# Mutations in a minibinder against a bacterial addiction module antitoxin

Target, a bacterial addiction module antitoxin: MPLKTTKFALQVHLKSDQQQLASLEAALEEGDAKSVAVALGDIARAKGMSAVAKDSGLTREALYKALSEKGDPKLSTLFSVVTALGLKVSIAA

Starting design, a 65-residue minibinder: EIDLFYYLQDAMKRLGEKGDFSEDELYNMVISKSEDFSEEEKKQIRNKARIFYKGTKKLIKRLLQ

Here is the predicted structure of the unmutated complex.
């Protein structure tokens, strides 16, 4: 499919990692903690839950629970996961 | 186990082939994949569809600039 495409053709070519990160950004903009956890979960599953658990200092079970819609992780847990995913947090006004 | 992210991505690709689409159209296409979603699962799917839709539309707008 050519790169000179309409808005709709571009939708067909979006990569999973681009959409996952964009979903996380949208969740952060809404300020919805459950949506943030779930979006981080999508990214973590794509990278491998066992590897992310190791890199974040969590058991695999604890990571799964923290990144579910029913999870309510501590701030420290959130930052450990964000760091393990290779992401950086910045604040904009 | 069903990975809802990929269901959403597949639904968006199918809808996008037909033109622009709404958040509700995205949600309804995902829901149609199974007759057995509980009300709690449908709520989760609607929330994921909202965030997915918002994120995707912003990403596309950014890429078209």
């Amino acid at each position: 499919m050519p790169l000179k495409t309409t808005k709709f053709a571009l939708q067909v070519h979006l990569k999973s990692d681009q959409q996952q990160l964009a979903s996380l950004e949208a969740a952060l903009e809404e300020g919805d903690a459950k949506s943030v956890a779930v979006a981080l979960g999508d990214i973590a599953r794509a990278k491998g839950m066992s590897a992310v658990a190791k890199d974040s200092g969590l058991t695999r079970e604890a990571l799964y629970k923290a990144l579910s819609e029913k999870g309510d992780p501590k701030l420290s847990t959130l930052f450990s996961v964000v760091t393990a995913l290779g992401l950086k947090v910045s604040i904009a006004a | 186990e069903i990975d809802l992210f990929y269901y959403l991505q597949d639904a968006m690709k199918r809808l996008g082939e037909k033109g622009d689409f709404s958040e509700d159209e995205l949600y309804n296409m995902v829901i149609s994949k199974s007759e057995d979603f509980s009300e709690e699962e449908k709520k989760q799917i609607r929330n994921k569809a909202r965030i997915f839709y918002k994120g995707t539309k912003k990403l596309i707008k950014r890429l078209l600039q």

The site was mostly helical. Binder helix 3 placed I51 against target S23, A26 and A27, and laid L59, I60, L63 and L64 along a patch including target L10 and L14. Its R50, K54, K58 and R62 paired with target E25, E29 and E30, and K48 with target D42. From binder helix 1, F5 and Q9 met target S16 and Q19.

All structures and binding effects were computational predictions, not measurements. Each mutant was made from the baseline, the best design so far, and replaced it only by ranking better.

## 1. L26Q

Predicted binding was far weaker with L26Q. Binder L26, in helix 2, had no steady target contact, yet the mutant could not be placed reliably. A polar glutamine may have disturbed hydrophobic packing within the binder.

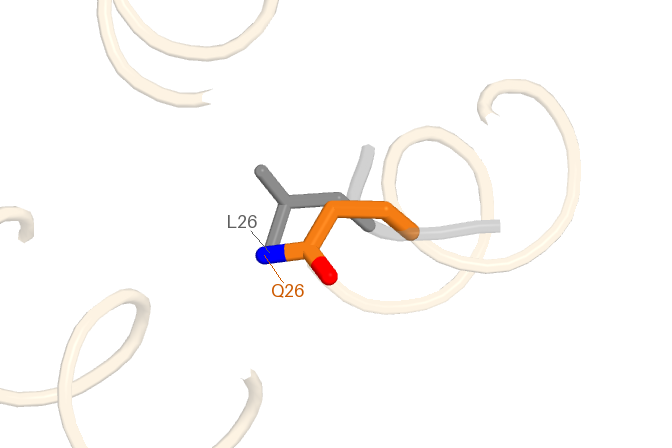
L26Q overlaid on the baseline pose, with the old side chain gray and the new orange; target residues, otherwise blue, are too distant to appear. Here and below, any dashes link polar atoms that lie close in one sampled model; a bond that most other predictions lack is treated as absent in the text.

## 2. F5S+F52T

F5S+F52T ranked worse. Binder F5 had packed against target S16, Q19, Q20 and D42, whereas serine only hydrogen-bonded to D42. Binder F52 had rested on target Q19, which threonine merely grazed. Lost aromatic packing probably mattered, although the two effects were not separated.

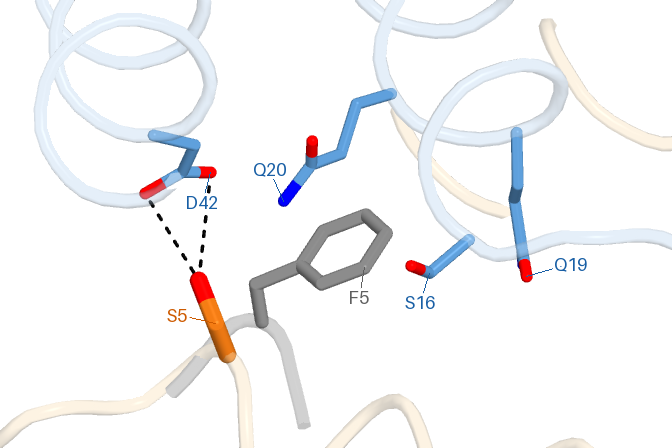
F5S with target S16, Q19, Q20 and D42.

## 3. D20Y

D20Y left predicted binding about the same. This binder loop residue exchanged a salt bridge to target K7 and packing on target F8 for contact with target K4, suggesting that the bridge was replaceable.

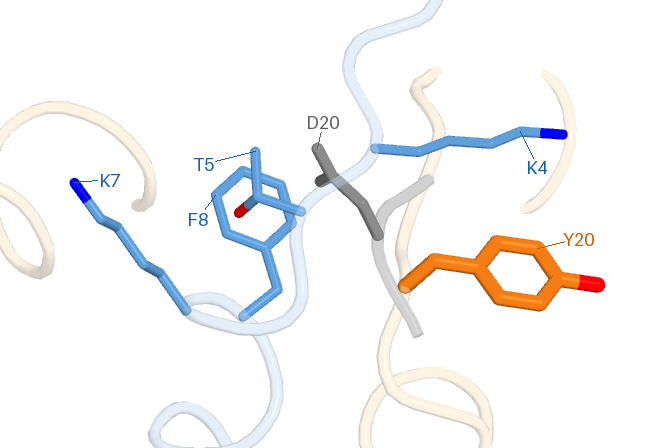
D20Y with target K4, T5, K7 and F8.

## 4. K54Y+L59V

With K54Y+L59V, the modelled interface deteriorated sharply. Binder K54 had formed a salt bridge with target E30, and L59 had packed against target L14, Q18 and A22. Losing the charge or shortening the hydrophobic side chain could have been responsible, but no dependable pose emerged.

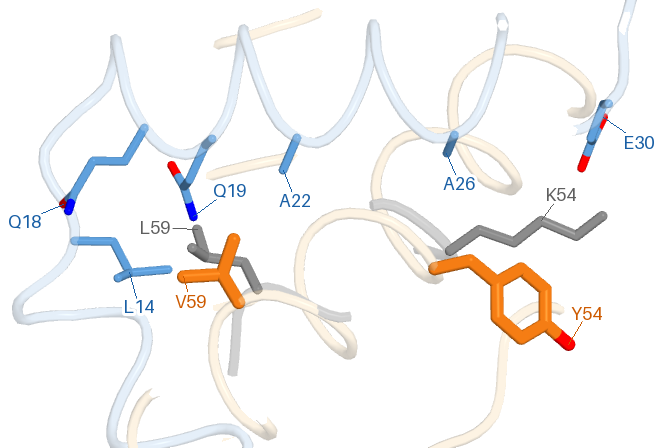
K54Y+L59V with target L14, Q18, Q19, A22, A26 and E30.

## 5. T56N

T56N was predicted to improve binding and entered the baseline. In binder helix 3, asparagine kept the hydrogen bond that threonine had made to target Q19 and also packed against that residue. Its longer reach may have allowed a closer fit.

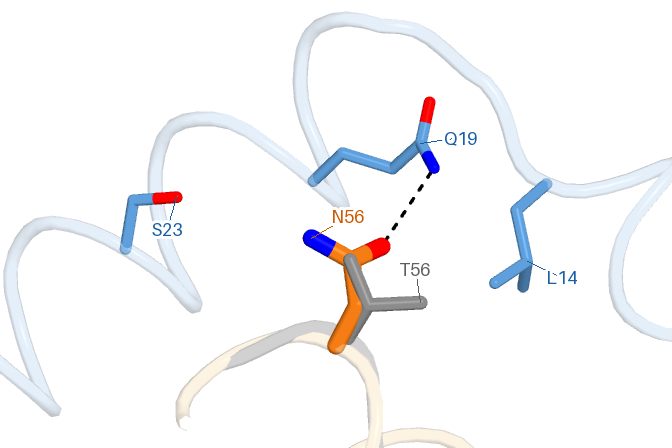
T56N with target L14, Q19 and S23.

## 6. F5L+I51F

F5L+I51F was inferior by the score. Leucine at binder position 5 retained target Q20 but lost S16 and Q19. Phenylalanine at position 51 gave up target S23 while reaching A26 and D32. Either reduced coverage at the first position or excess bulk at the second could explain the decline.

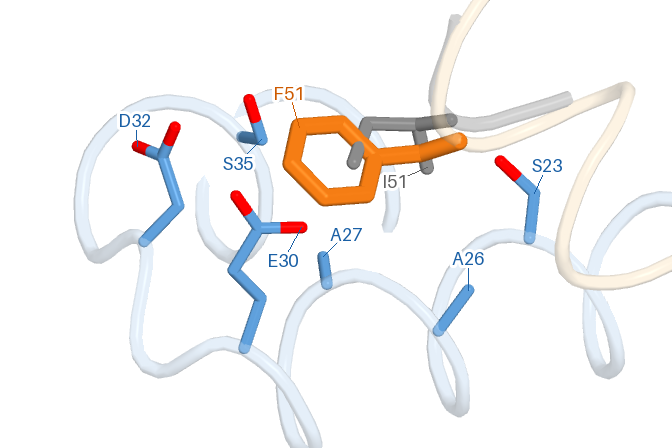
I51F with target S23, A26, A27, E30, D32 and S35.

## 7. R50K+G55Q

R50K+G55Q ranked far worse, and its placement was uncertain. Binder R50 had paired with target E30, while G55 lay just off target A22, S23 and A26. Since lysine preserved the charge, crowding by glutamine seemed the likelier cause, though it was not tested alone.

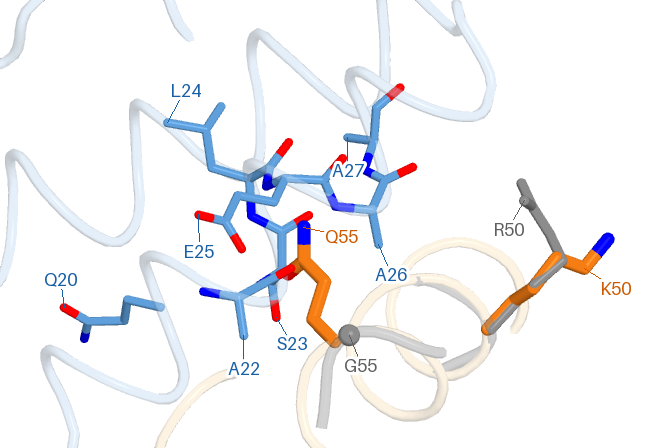
R50K+G55Q overlaid on the baseline pose, near target residues including A22, S23 and A26.

## 8. K48Y

K48Y was predicted to impair binding. Tyrosine kept the contact between binder helix 3 and target V38 and added target A39, but the salt bridge to target D42 became a hydrogen bond. Charge pairing apparently mattered more here than extra packing.

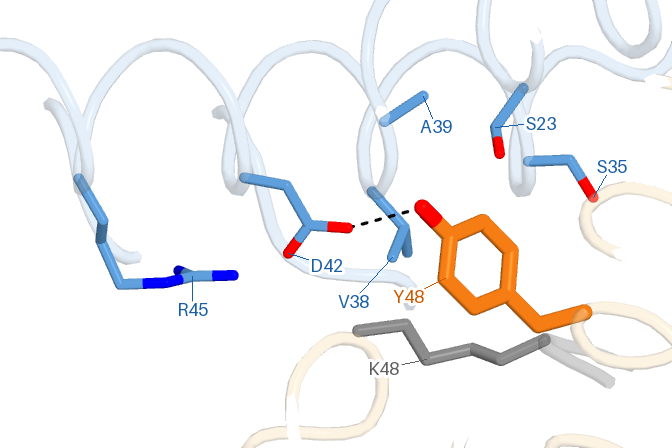
K48Y with target S23, S35, V38, A39, D42 and R45.

## 9. M12F

Predicted binding was stronger with M12F, which was carried forward. Methionine in binder helix 1 had only brushed target Q11 and Q19 in the baseline. Phenylalanine packed against Q11, and binder F5 regained contact with target D42. The rigid ring may have filled the space better or steadied the helix.

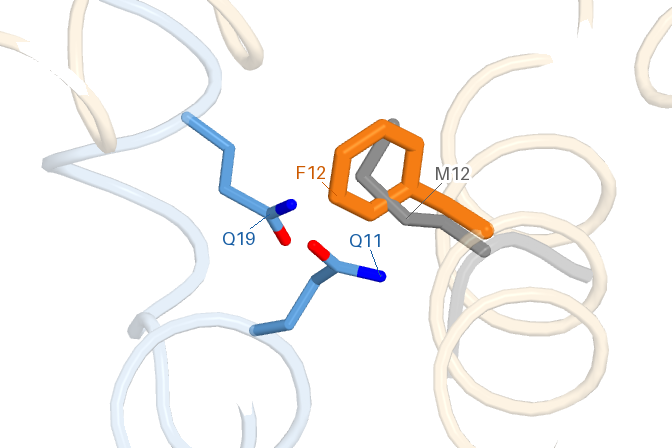
M12F with target Q11 and Q19.

## 10. G16L

G16L ranked level with the baseline. Glycine in binder helix 1 had scarcely reached target F8 and Q11, whereas leucine packed on target L10. Binder F12, K13 and E17 lost their packing on the target, possibly offsetting that gain.

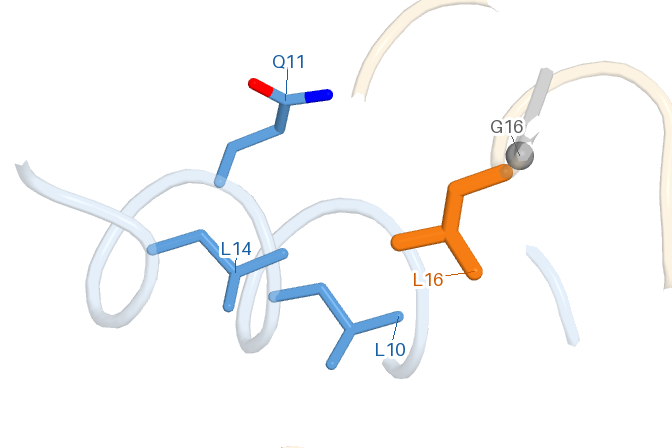
G16L with target L10, Q11 and L14.

## 11. I60E

I60E made little difference to predicted binding. Binder I60 had packed against target Q11 and L14, while glutamate found no lasting partner. New hydrogen bonds from binder N56 to target S23 and the backbone of target Q19 may have compensated.

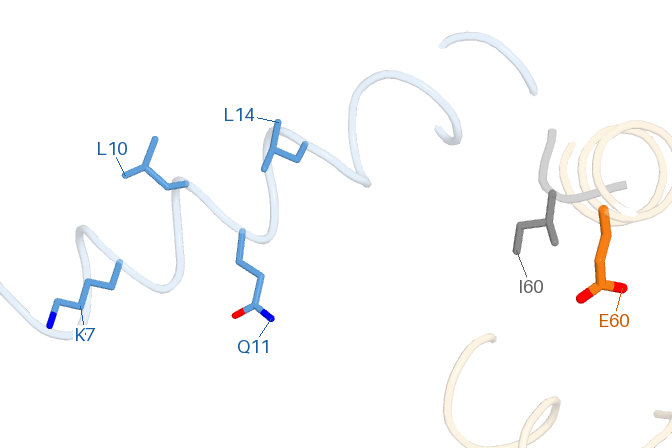
I60E with target K7, L10, Q11 and L14.

## 12. Q9I+E17Y

Q9I+E17Y was far inferior by the score and gave no reliable binding geometry. Binder Q9 had hydrogen-bonded to target S16 and Q19, and binder E17 had touched target F8. An isoleucine side chain cannot make those bonds, a plausible cause, although the tyrosine may have contributed.

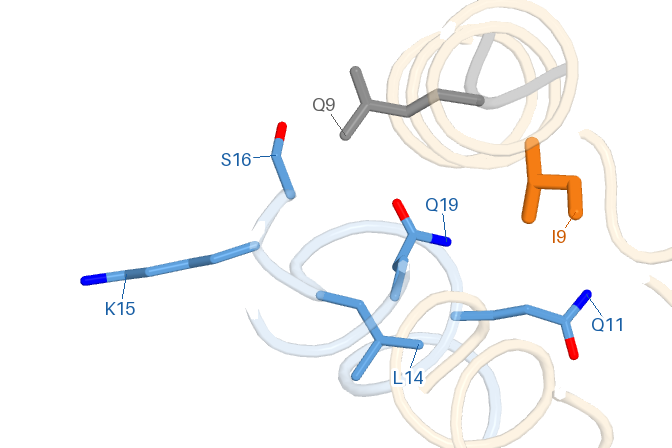
Q9I overlaid on the baseline pose, with target Q11, L14, K15, S16 and Q19.

## 13. K58R

The ranking hardly moved with K58R. Both side chains formed a salt bridge from binder helix 3 to target E29, so either positive residue appeared adequate.

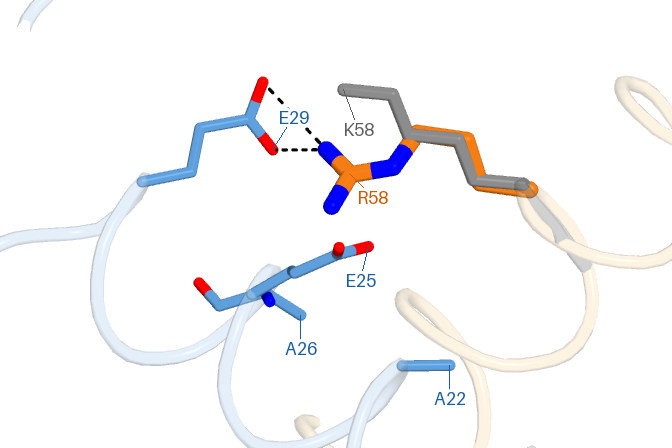
K58R with target A22, E25, A26 and E29.

## 14. G16L+E17P

G16L+E17P was comparable to the baseline by the score. Leucine added packing on target K7, and proline met target Q11 where glutamate had met target F8. New hydrogen bonds from binder K13 and N56 may have balanced the lost packing of binder F12 and K13 and the lost D20 salt bridge.

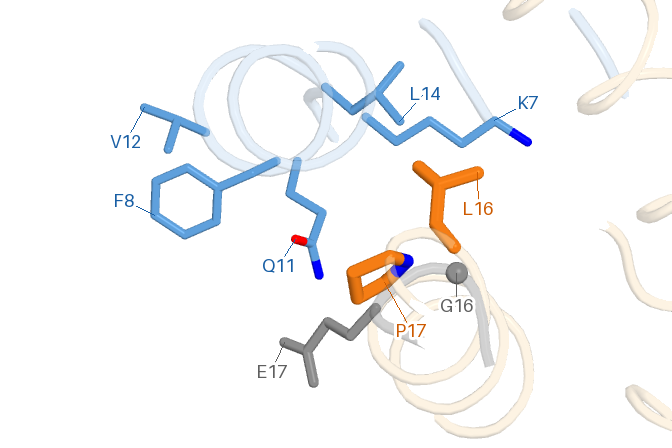
G16L+E17P with target K7, F8, Q11, V12 and L14.

## 15. K48R+K57M

With K48R+K57M, the modelled interface improved, and both mutations joined the baseline. Like lysine, binder R48 packed on target V38 and paired with target D42, close to the positive target R45. Binder M57 only grazed target K7 and Q11 but removed a positive charge beside K7. Relieved repulsion was a plausible explanation, although neither mutation was isolated.

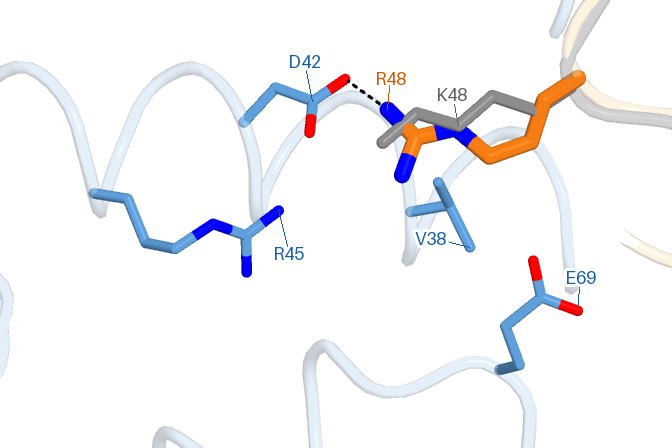
K48R with target V38, D42, R45 and E69.

## 16. G55S

G55S made predicted binding far weaker. Glycine had only skimmed target A22 and A26, whereas serine packed on A22 and hydrogen-bonded to target S23. However, binder I51, F52 and K54 lost packing on target A27, Q19 and A26, respectively. Even a small side chain seemed to wedge the helices apart, consistent with the earlier mutant containing G55Q.

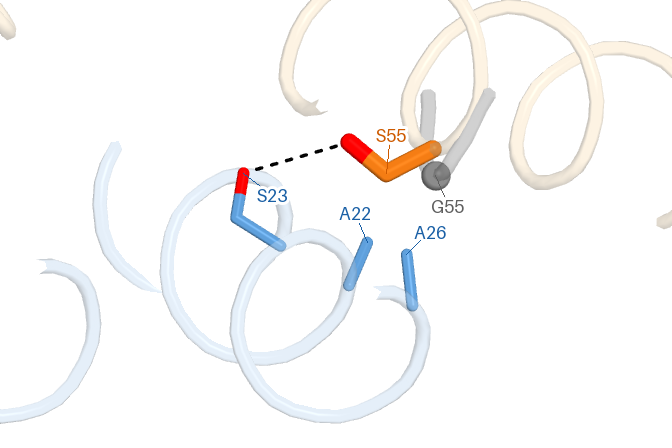
G55S with target A22, S23 and A26.

## 17. N56V

Predicted binding was essentially unchanged by N56V. Valine lost the hydrogen bond to target Q19 but kept the packing, suggesting that fit mattered more than polarity at this binder position.

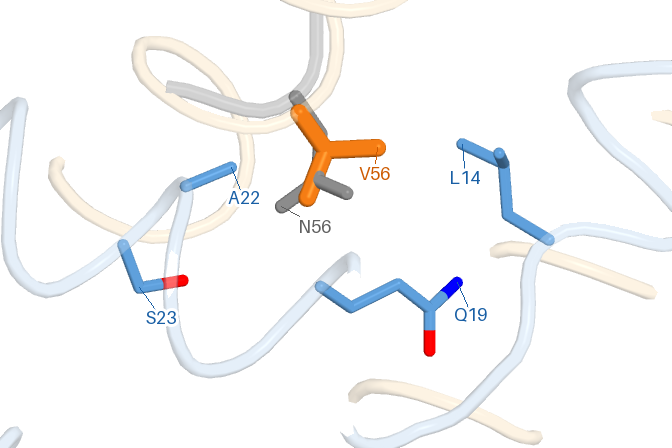
N56V with target L14, Q19, A22 and S23.

## 18. D20Y+L64N

D20Y+L64N ranked about the same as the baseline. Binder position 20 again lost its salt bridge to target K7. At the binder's C-terminal end, leucine had covered target L3, T6 and L10, whereas asparagine lay against target K7. Both peripheral positions appeared tolerant.

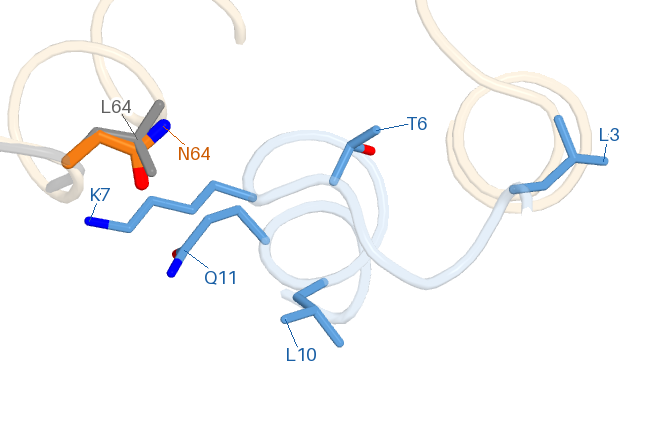
L64N with target L3, T6, K7, L10 and Q11.

## Final design and target preferences

The best design carried M12F+K48R+T56N+K57M. It ranked far better than the start, and its interface was predicted with confidence.

Final sequence: EIDLFYYLQDAFKRLGEKGDFSEDELYNMVISKSEDFSEEEKKQIRNRARIFYKGNMKLIKRLLQ

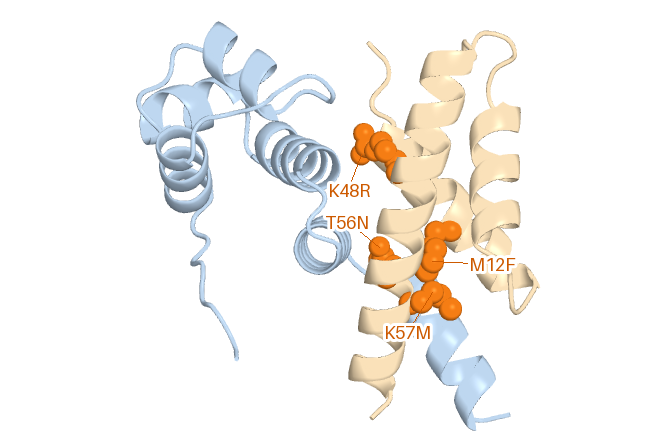
The final complex, with the target pale blue, the binder pale orange and the mutated side chains as orange spheres.

The predictions favored a binder helix lying close against target A22 to A27, with glycine at position 55 flanked by hydrophobic I51, F52 and L59. Around target Q19, they favored aromatic binder F5, hydrogen-bonding Q9, and asparagine or valine packing from position 56. Phenylalanine was preferred at binder position 12, near target Q11.

They also favored positive residues at binder positions 48, 54 and 58, facing target D42, E30 and E29, and possibly a neutral residue at 57 beside target K7. Support for binder positions 5, 9, 51, 52, 54, 57 and 59 came only from paired mutations, while positions 16, 20, 60 and 64 tolerated the changes tried. The predictions argued most directly against adding a side chain at binder position 55, replacing the charge at 48 with tyrosine, or making the likely structural binder L26 polar.